# Shaping a minibinder against a BrnT family toxin

A methionine sat in the middle of our site, offering a flexible, greasy side chain on a helix that also carried acidic glutamates. It belonged to the target, a BrnT family toxin from Cyanobacteriota. Facing it was a 68-residue minibinder. However plausible they sound, all the structures and binding effects here were computed, not measured.

The target sequence: MRFDWDNHKSQLLQRNRGYSLEEVSMVLAGEYVEQIKRDDPEQFIAVGYLENTLLSVIYEIRYDDEGEYIWLITYWKSTRREREIYEQYLY

The starting binder: KIKVKKFPSARALFEILVRMAKGGSPKLAMRYYQIYGDRYLKNGASEDDIKLLKILKKIILEELKKLQ

Modelled complex:
Amino acid sequence: MRFDWDNHKSQLLQRNRGYSLEEVSMVLAGEYVEQIKRDDPEQFIAVGYLENTLLSVIYEIRYDDEGEYIWLITYWKSTRREREIYEQYLY
Amino acid sequence: KIKVKKFPSARALFEILVRMAKGGSPKLAMRYYQIYGDRYLKNGASEDDIKLLKILKKIILEELKKLQ
């Protein structure tokens, strides 16, 4: 699965929250819980660890001439509710 | 409604770290290779997964040499 993101957004997130979207893509290479966040456009939330920090990551599925790819939008440190969902399904 | 991914995918790790290394961040790619690749190998990786991770490491090392 290919990944992409807006580079300006990634740099802003890195400055303000500590990780670039490049780094955050590692969440999707690990163990995570996925839910549909909204339907129009369809967006997903993935809850999983980057190193020792549990993150909630928002992405879309997009399409180009090579097929589908993941477009990373943003992330935050997981809330207590999101951590509870993660632990319920991956504990 | 809820989907669970329980184990890292060697393909996903490969694709992410190749992009990272070739996109100008080979030192960061090596850091994550060492963190996540070792977990994969310790958890009973298949022969195909081991080959993929070896190729990944070679690619990252080639990109690191370009920094010299």

That methionine was target Met26, and both the first and second helices of the starting binder leaned on it. Nearby, a short binder strand paired with the target strand running through Tyr32 and Glu34. Each variant was made from the best design so far, which I'll call the incumbent, and compared with it.

## The first helix and the paired strand

The A12S variant was predicted to bind about as strongly as the incumbent. Binder Ala12, in the first helix, had only grazed target Leu28 and Ala29, and serine found no lasting partner. There was apparently little to lose, and the starting design stayed.

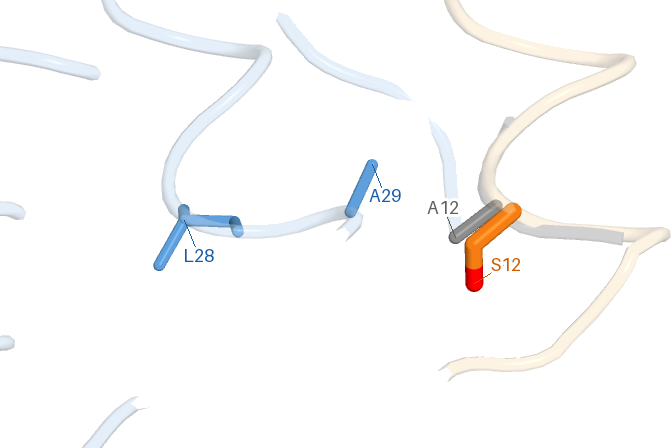
A12S beside target Leu28 and Ala29, with the old side chain in gray, the new one in orange and target residues in blue. Here and below, any dashes link polar atoms that lie close in one sampled model; the text counts only contacts that most of the models share.

M20N, further along that helix, seemed not to matter for predicted binding. Binder Met20 had rested on target Glu22. Asparagine kept that contact, reached Met26, and hydrogen-bonded to Ser25 and the Glu22 backbone. Perhaps those bonds only repaid the cost of taking an amide out of water. Methionine remained.

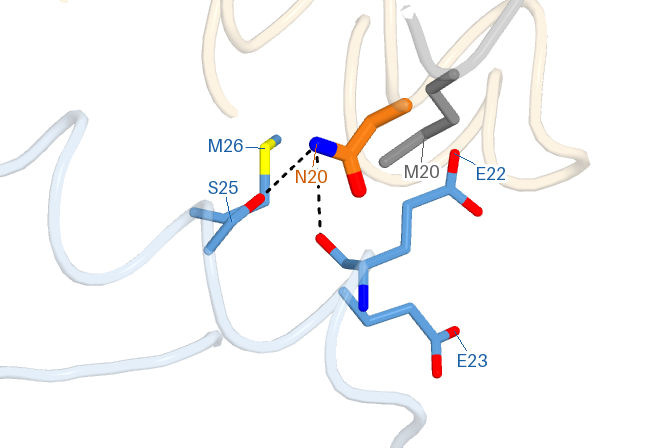
M20N with target Glu22, Glu23, Ser25 and Met26.

For K5S with L13A, the predicted binding outlook was strongly positive, and this variant became the incumbent. On the strand, serine kept lysine's backbone hydrogen bond and packing with target Tyr32. In the first helix, alanine brushed target Met26 and Ala29, as leucine had. Elsewhere, binder Ser9 gained a backbone bond to target Ala29, and some packing was exchanged. Smaller side chains may have let the binder settle differently, but I can't credit either change alone.

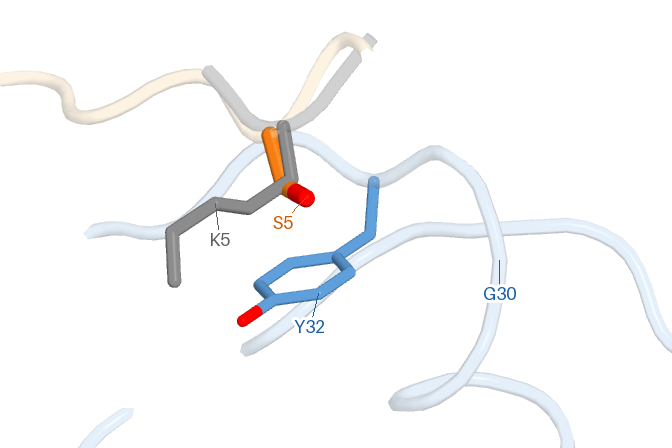
K5S with target Gly30 and Tyr32.

## The strand and the second helix

The variant carrying K6G and Y32N was weighed against the new incumbent, and its predicted binding was judged far worse. Binder Lys6 had made only glancing contacts, but binder Tyr32, in the second helix, had hydrogen-bonded to target Glu23 and lain against Glu23, Leu50 and Glu51. The variant could not be placed reliably on the target and was dropped. Glycine may have loosened the strand, or asparagine may have been too short to replace the ring.

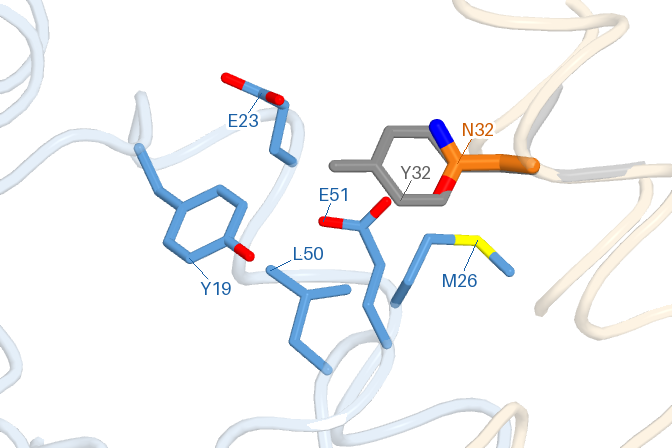
Y32N, laid onto the earlier design's pose, with target Glu23, Met26, Leu50 and Glu51.

## The connecting loop and the charged helix contacts

When S9N was introduced, the modelled complex was about as tight as before. This loop residue held target Ala29 backbone to backbone, a bond either side chain allowed. Asparagine added some packing on Ala29 without evident benefit, so serine stayed.

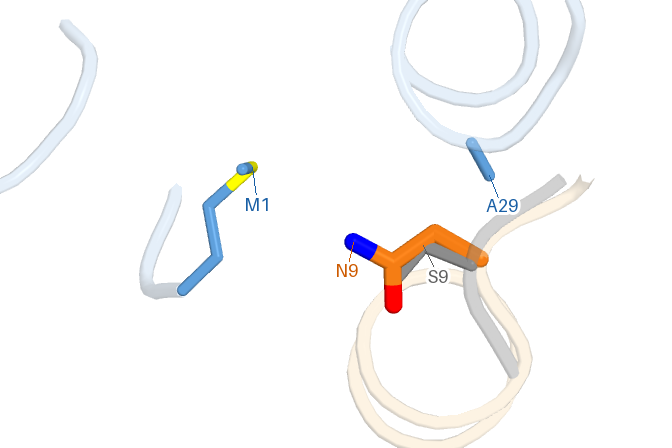
S9N with target Met1 and Ala29.

With P8H, the binder was expected to grip about as tightly as the incumbent. Binder Pro8 had skimmed target Ala29, Gly30 and Glu31, while histidine lay against the latter two. Extra contact along this target loop was not enough to displace the incumbent.

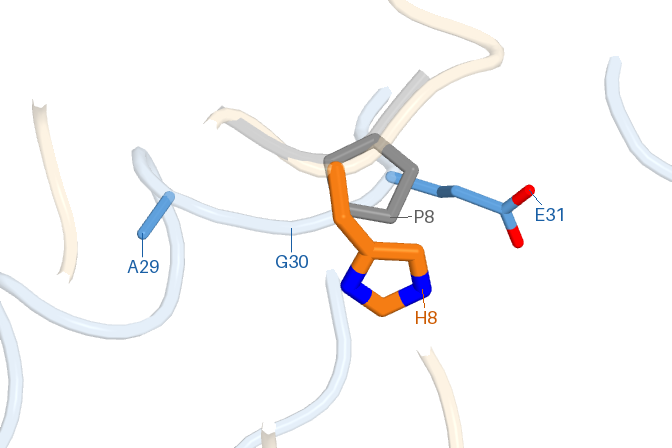
P8H with target Ala29, Gly30 and Glu31.

The variant combining R19I and R31K was predicted to bind far less strongly and was set aside. Binder Arg19, in the first helix, had formed a salt bridge with target Asp4, hydrogen-bonded to the Phe3 backbone and lain against Trp5. Isoleucine, short and uncharged, did none of this. In the second helix, position 31 traded its salt bridge with target Glu51 for one with Glu23. I suspect the loss of Arg19, although neither change was tried alone.

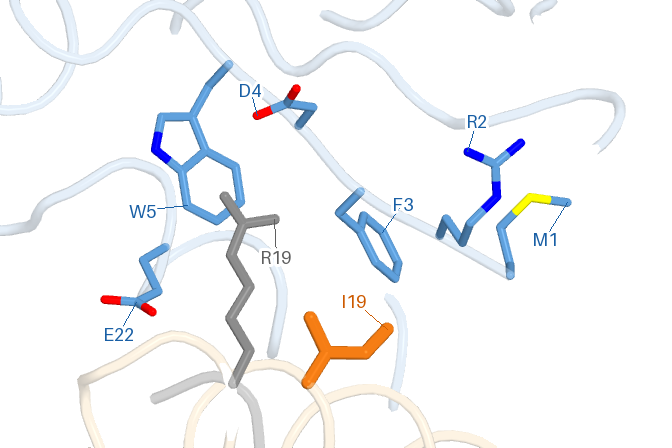
R19I with target residues including Phe3, Asp4 and Trp5.

F7R, in the loop, seemed to help predicted binding and was carried forward. The local contacts didn't explain why: phenylalanine had scarcely reached target Gly30 and Glu31, and arginine merely brushed Gly30. The neighbouring strand, however, shifted. Binder Lys3 gave up its backbone bond to target Glu34, took over from binder Ile2 against Gln35 and Tyr89, and also reached Ile85. That new seating may have been the benefit.

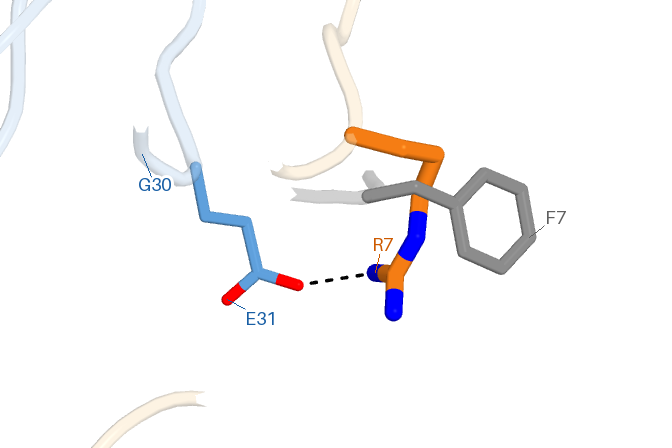
F7R with target Gly30 and Glu31.

## The second helix and the binder's amino terminus

For Y36M, the predicted outlook was negative, and tyrosine stayed. Binder Tyr36, in the second helix, had covered target Met26 and Ala29 while hydrogen-bonding to the Ala29 backbone. Methionine, with neither ring nor hydroxyl, only grazed Met26, so greasiness alone was apparently insufficient. The strand also slipped back to its earlier seating.

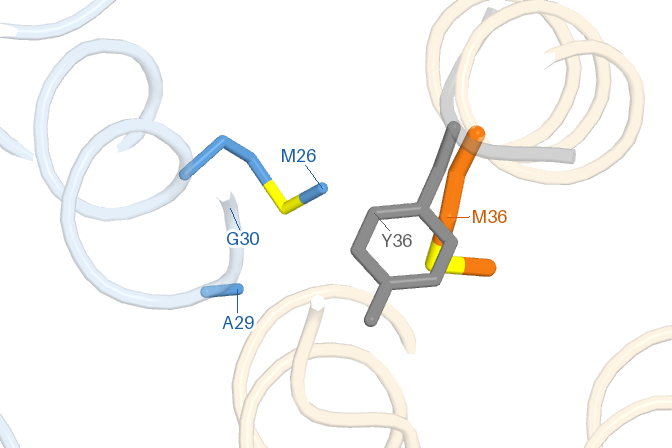
Y36M with target Met26, Ala29 and Gly30.

K1H with S25K was compared with the incumbent, and its predicted binding was judged equivalent. Neither binder loop position had held a steady contact. His1 now just reached target Ile36, and Lys25 formed a salt bridge with target Glu22. Charge pairs on loops often gain little because water competes for them, which may have applied here. Neither change was kept.

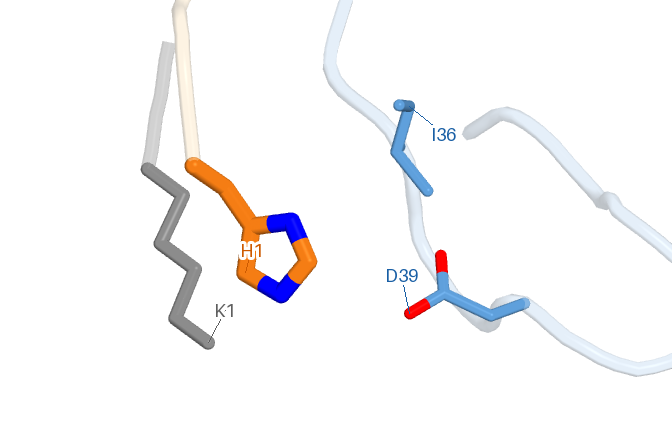
K1H with target Ile36 and Asp39.

When K1H was introduced alone, computed binding was essentially no different. Neither lysine nor histidine engaged the target steadily from this tip of the chain, and the incumbent stood.

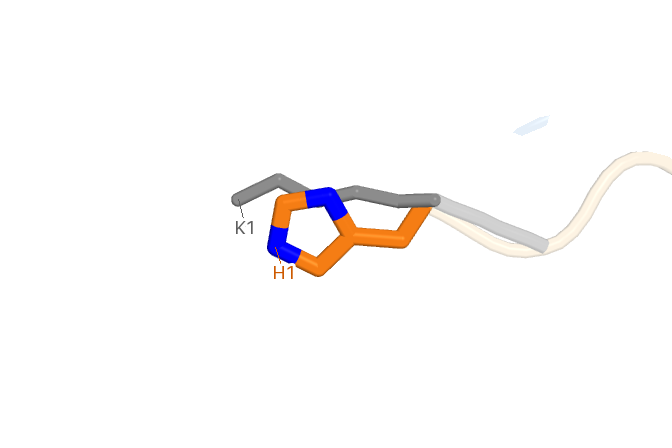
K1H, with no target residue close enough to be drawn.

Once K6R was made, the expected grip again matched the incumbent's. In the shifted strand, binder Lys6 shared a backbone hydrogen bond with target Tyr32, lay against Tyr32 and Glu34, and formed a salt bridge with Glu34. Arginine, also long and positive, reproduced all of that, and lysine stayed.

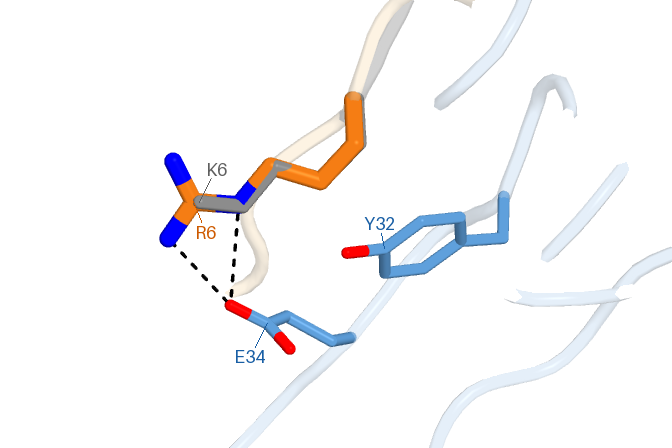
K6R with target Tyr32 and Glu34.

The Y40A variant was predicted to bind less strongly than the incumbent. Binder Tyr40, one helical turn beyond Tyr36, had rested on target Gly30 and Glu31 and hydrogen-bonded to the Glu31 backbone. Alanine lost these contacts, and the strand reverted. A glycine leaves backbone exposed, which probably suited a flat ring with a hydroxyl. Tyrosine was retained.

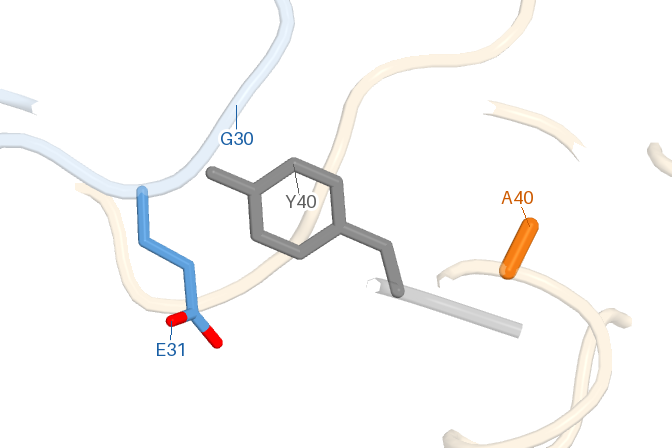
Y40A with target Gly30 and Glu31.

## The edges of the site

S9N together with E15D appeared to make no difference to predicted binding, and the pair was not adopted. Binder Asn9 preserved the backbone bond to target Ala29. In the first helix, the shorter Asp15 kept glutamate's hydrogen bond to the target Met1 backbone but lost its packing there. Binder Ala12 picked up contact with Met1, possibly compensating.

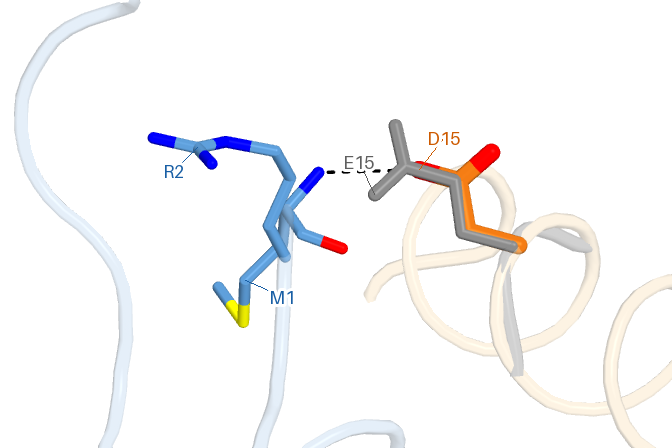
E15D with target Met1 and Arg2.

For K6P with R39A, the computed outlook was unfavorable, so the incumbent held. Proline has neither a backbone hydrogen to donate nor a charge; the bonds to target Tyr32 and Glu34 from this position disappeared, and the strand reverted. In the second helix, binder Arg39 had lain against target Tyr49 and hydrogen-bonded to Asn52 and the Glu51 backbone, all of which alanine lost. Either loss could have explained the result.

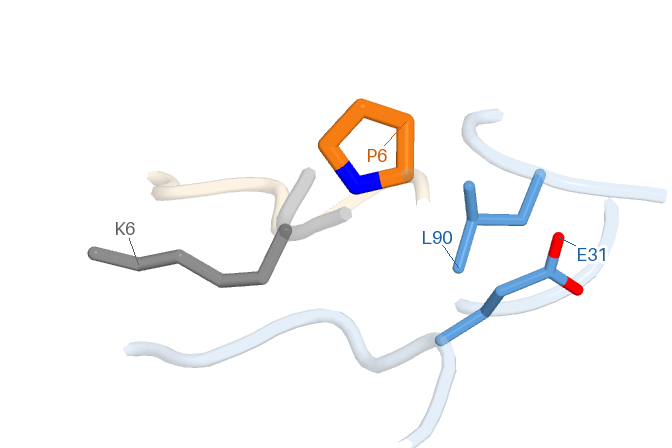
K6P, with the old binder laid onto the new pose, beside target Glu31 and Leu90.

## The face of the first helix

The M20F variant was set against the incumbent, and its predicted binding came out far worse. Phenylalanine lay on target Glu22 and Glu23 just as methionine had, so its own contacts didn't explain the drop. Packing was lost elsewhere, including binder Ala12 on target Phe3 and binder Arg39 on target Tyr49. Since the smaller asparagine had been tolerated earlier, a rigid, bulky ring may have pushed the binder out of position. Met20 stayed.

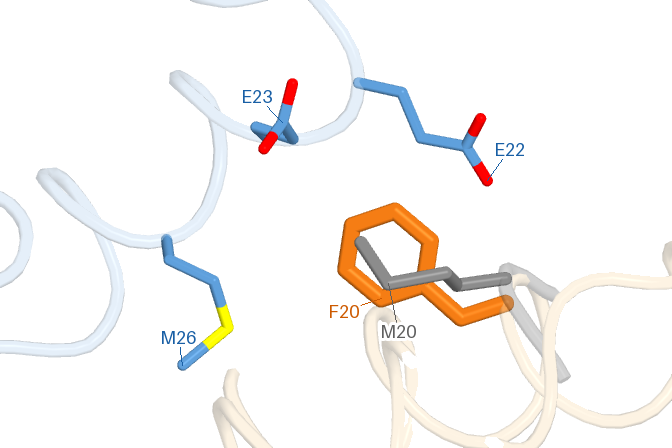
M20F with target Glu22, Glu23 and Met26.

When E15W was introduced, the modelled complex was neither clearly tighter nor weaker. Tryptophan gave up glutamate's hold on target Met1 and lay against Arg2 and Phe3 instead. This edge seemed to have room for an even trade, and glutamate remained.

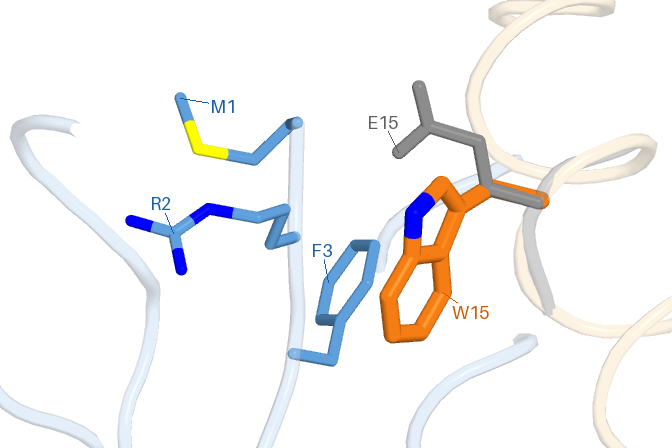
E15W with target Met1, Arg2 and Phe3.

With A12W and Y40K, the binder was expected to grip far more loosely, and the variant was discarded. Binder Ala12 had by now nestled against target Phe3 and Ala29; tryptophan reached target Met1, Phe3, Leu28 and Ile70. Lys40 lost the tyrosine's contacts, and the strand reverted. Y40A had already suggested a cost for removing that ring, and crowding at position 12 may have added to it.

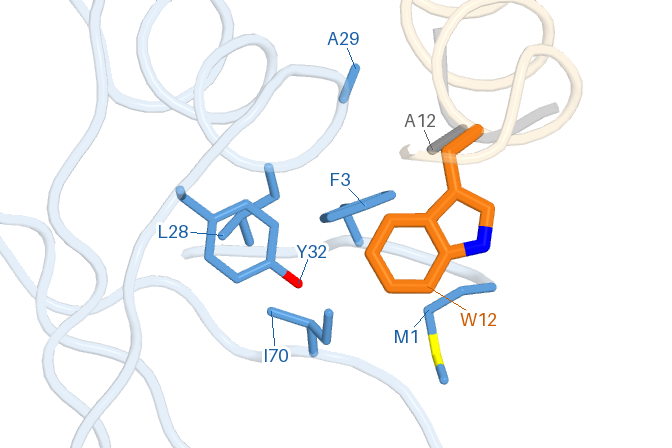
A12W with target residues including Met1, Phe3, Leu28, Ala29 and Ile70.

## The whole interface

The best design overall carried K5S, F7R and L13A. It was predicted to bind far better than the start, with a confidently modelled interface.

Its sequence: KIKVSKRPSARAAFEILVRMAKGGSPKLAMRYYQIYGDRYLKNGASEDDIKLLKILKKIILEELKKLQ

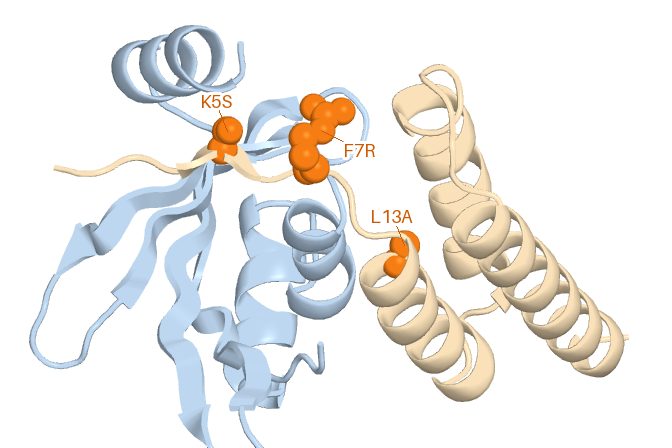
The final complex, with the target in pale blue, the binder in pale orange and the side chains changed by K5S, F7R and L13A as orange spheres.

So what did this target want from a binder? The predictions favored small residues at binder positions 5 and 13, tested only together, and arginine at 7. None gained a contact of its own, so they probably helped by altering how the binder sat. Along the strand, the preferred arrangement placed Lys3 against target Gln35, Ile85 and Tyr89, with lysine or arginine at 6 pairing with target Tyr32 and bridging to Glu34.

On the helices, the predictions most clearly favored tyrosines at 36 and 40, each combining ring packing with a hydrogen bond to target backbone. Binder Arg19, Tyr32 and Arg39 also appeared to carry the interface, through long charged or aromatic side chains, though that evidence came from paired changes. Hydrophobic Ile16 and Leu17 covered target Met26 and were never varied.

Binder positions 1, 8, 9, 15 and 25 tolerated the substitutions tried, without gain. The predictions argued against a bulky ring at 20 and, less certainly, against tryptophan at 12 and glycine or proline at 6. They favored keeping position 20 slim, position 12 small and the strand free to pair.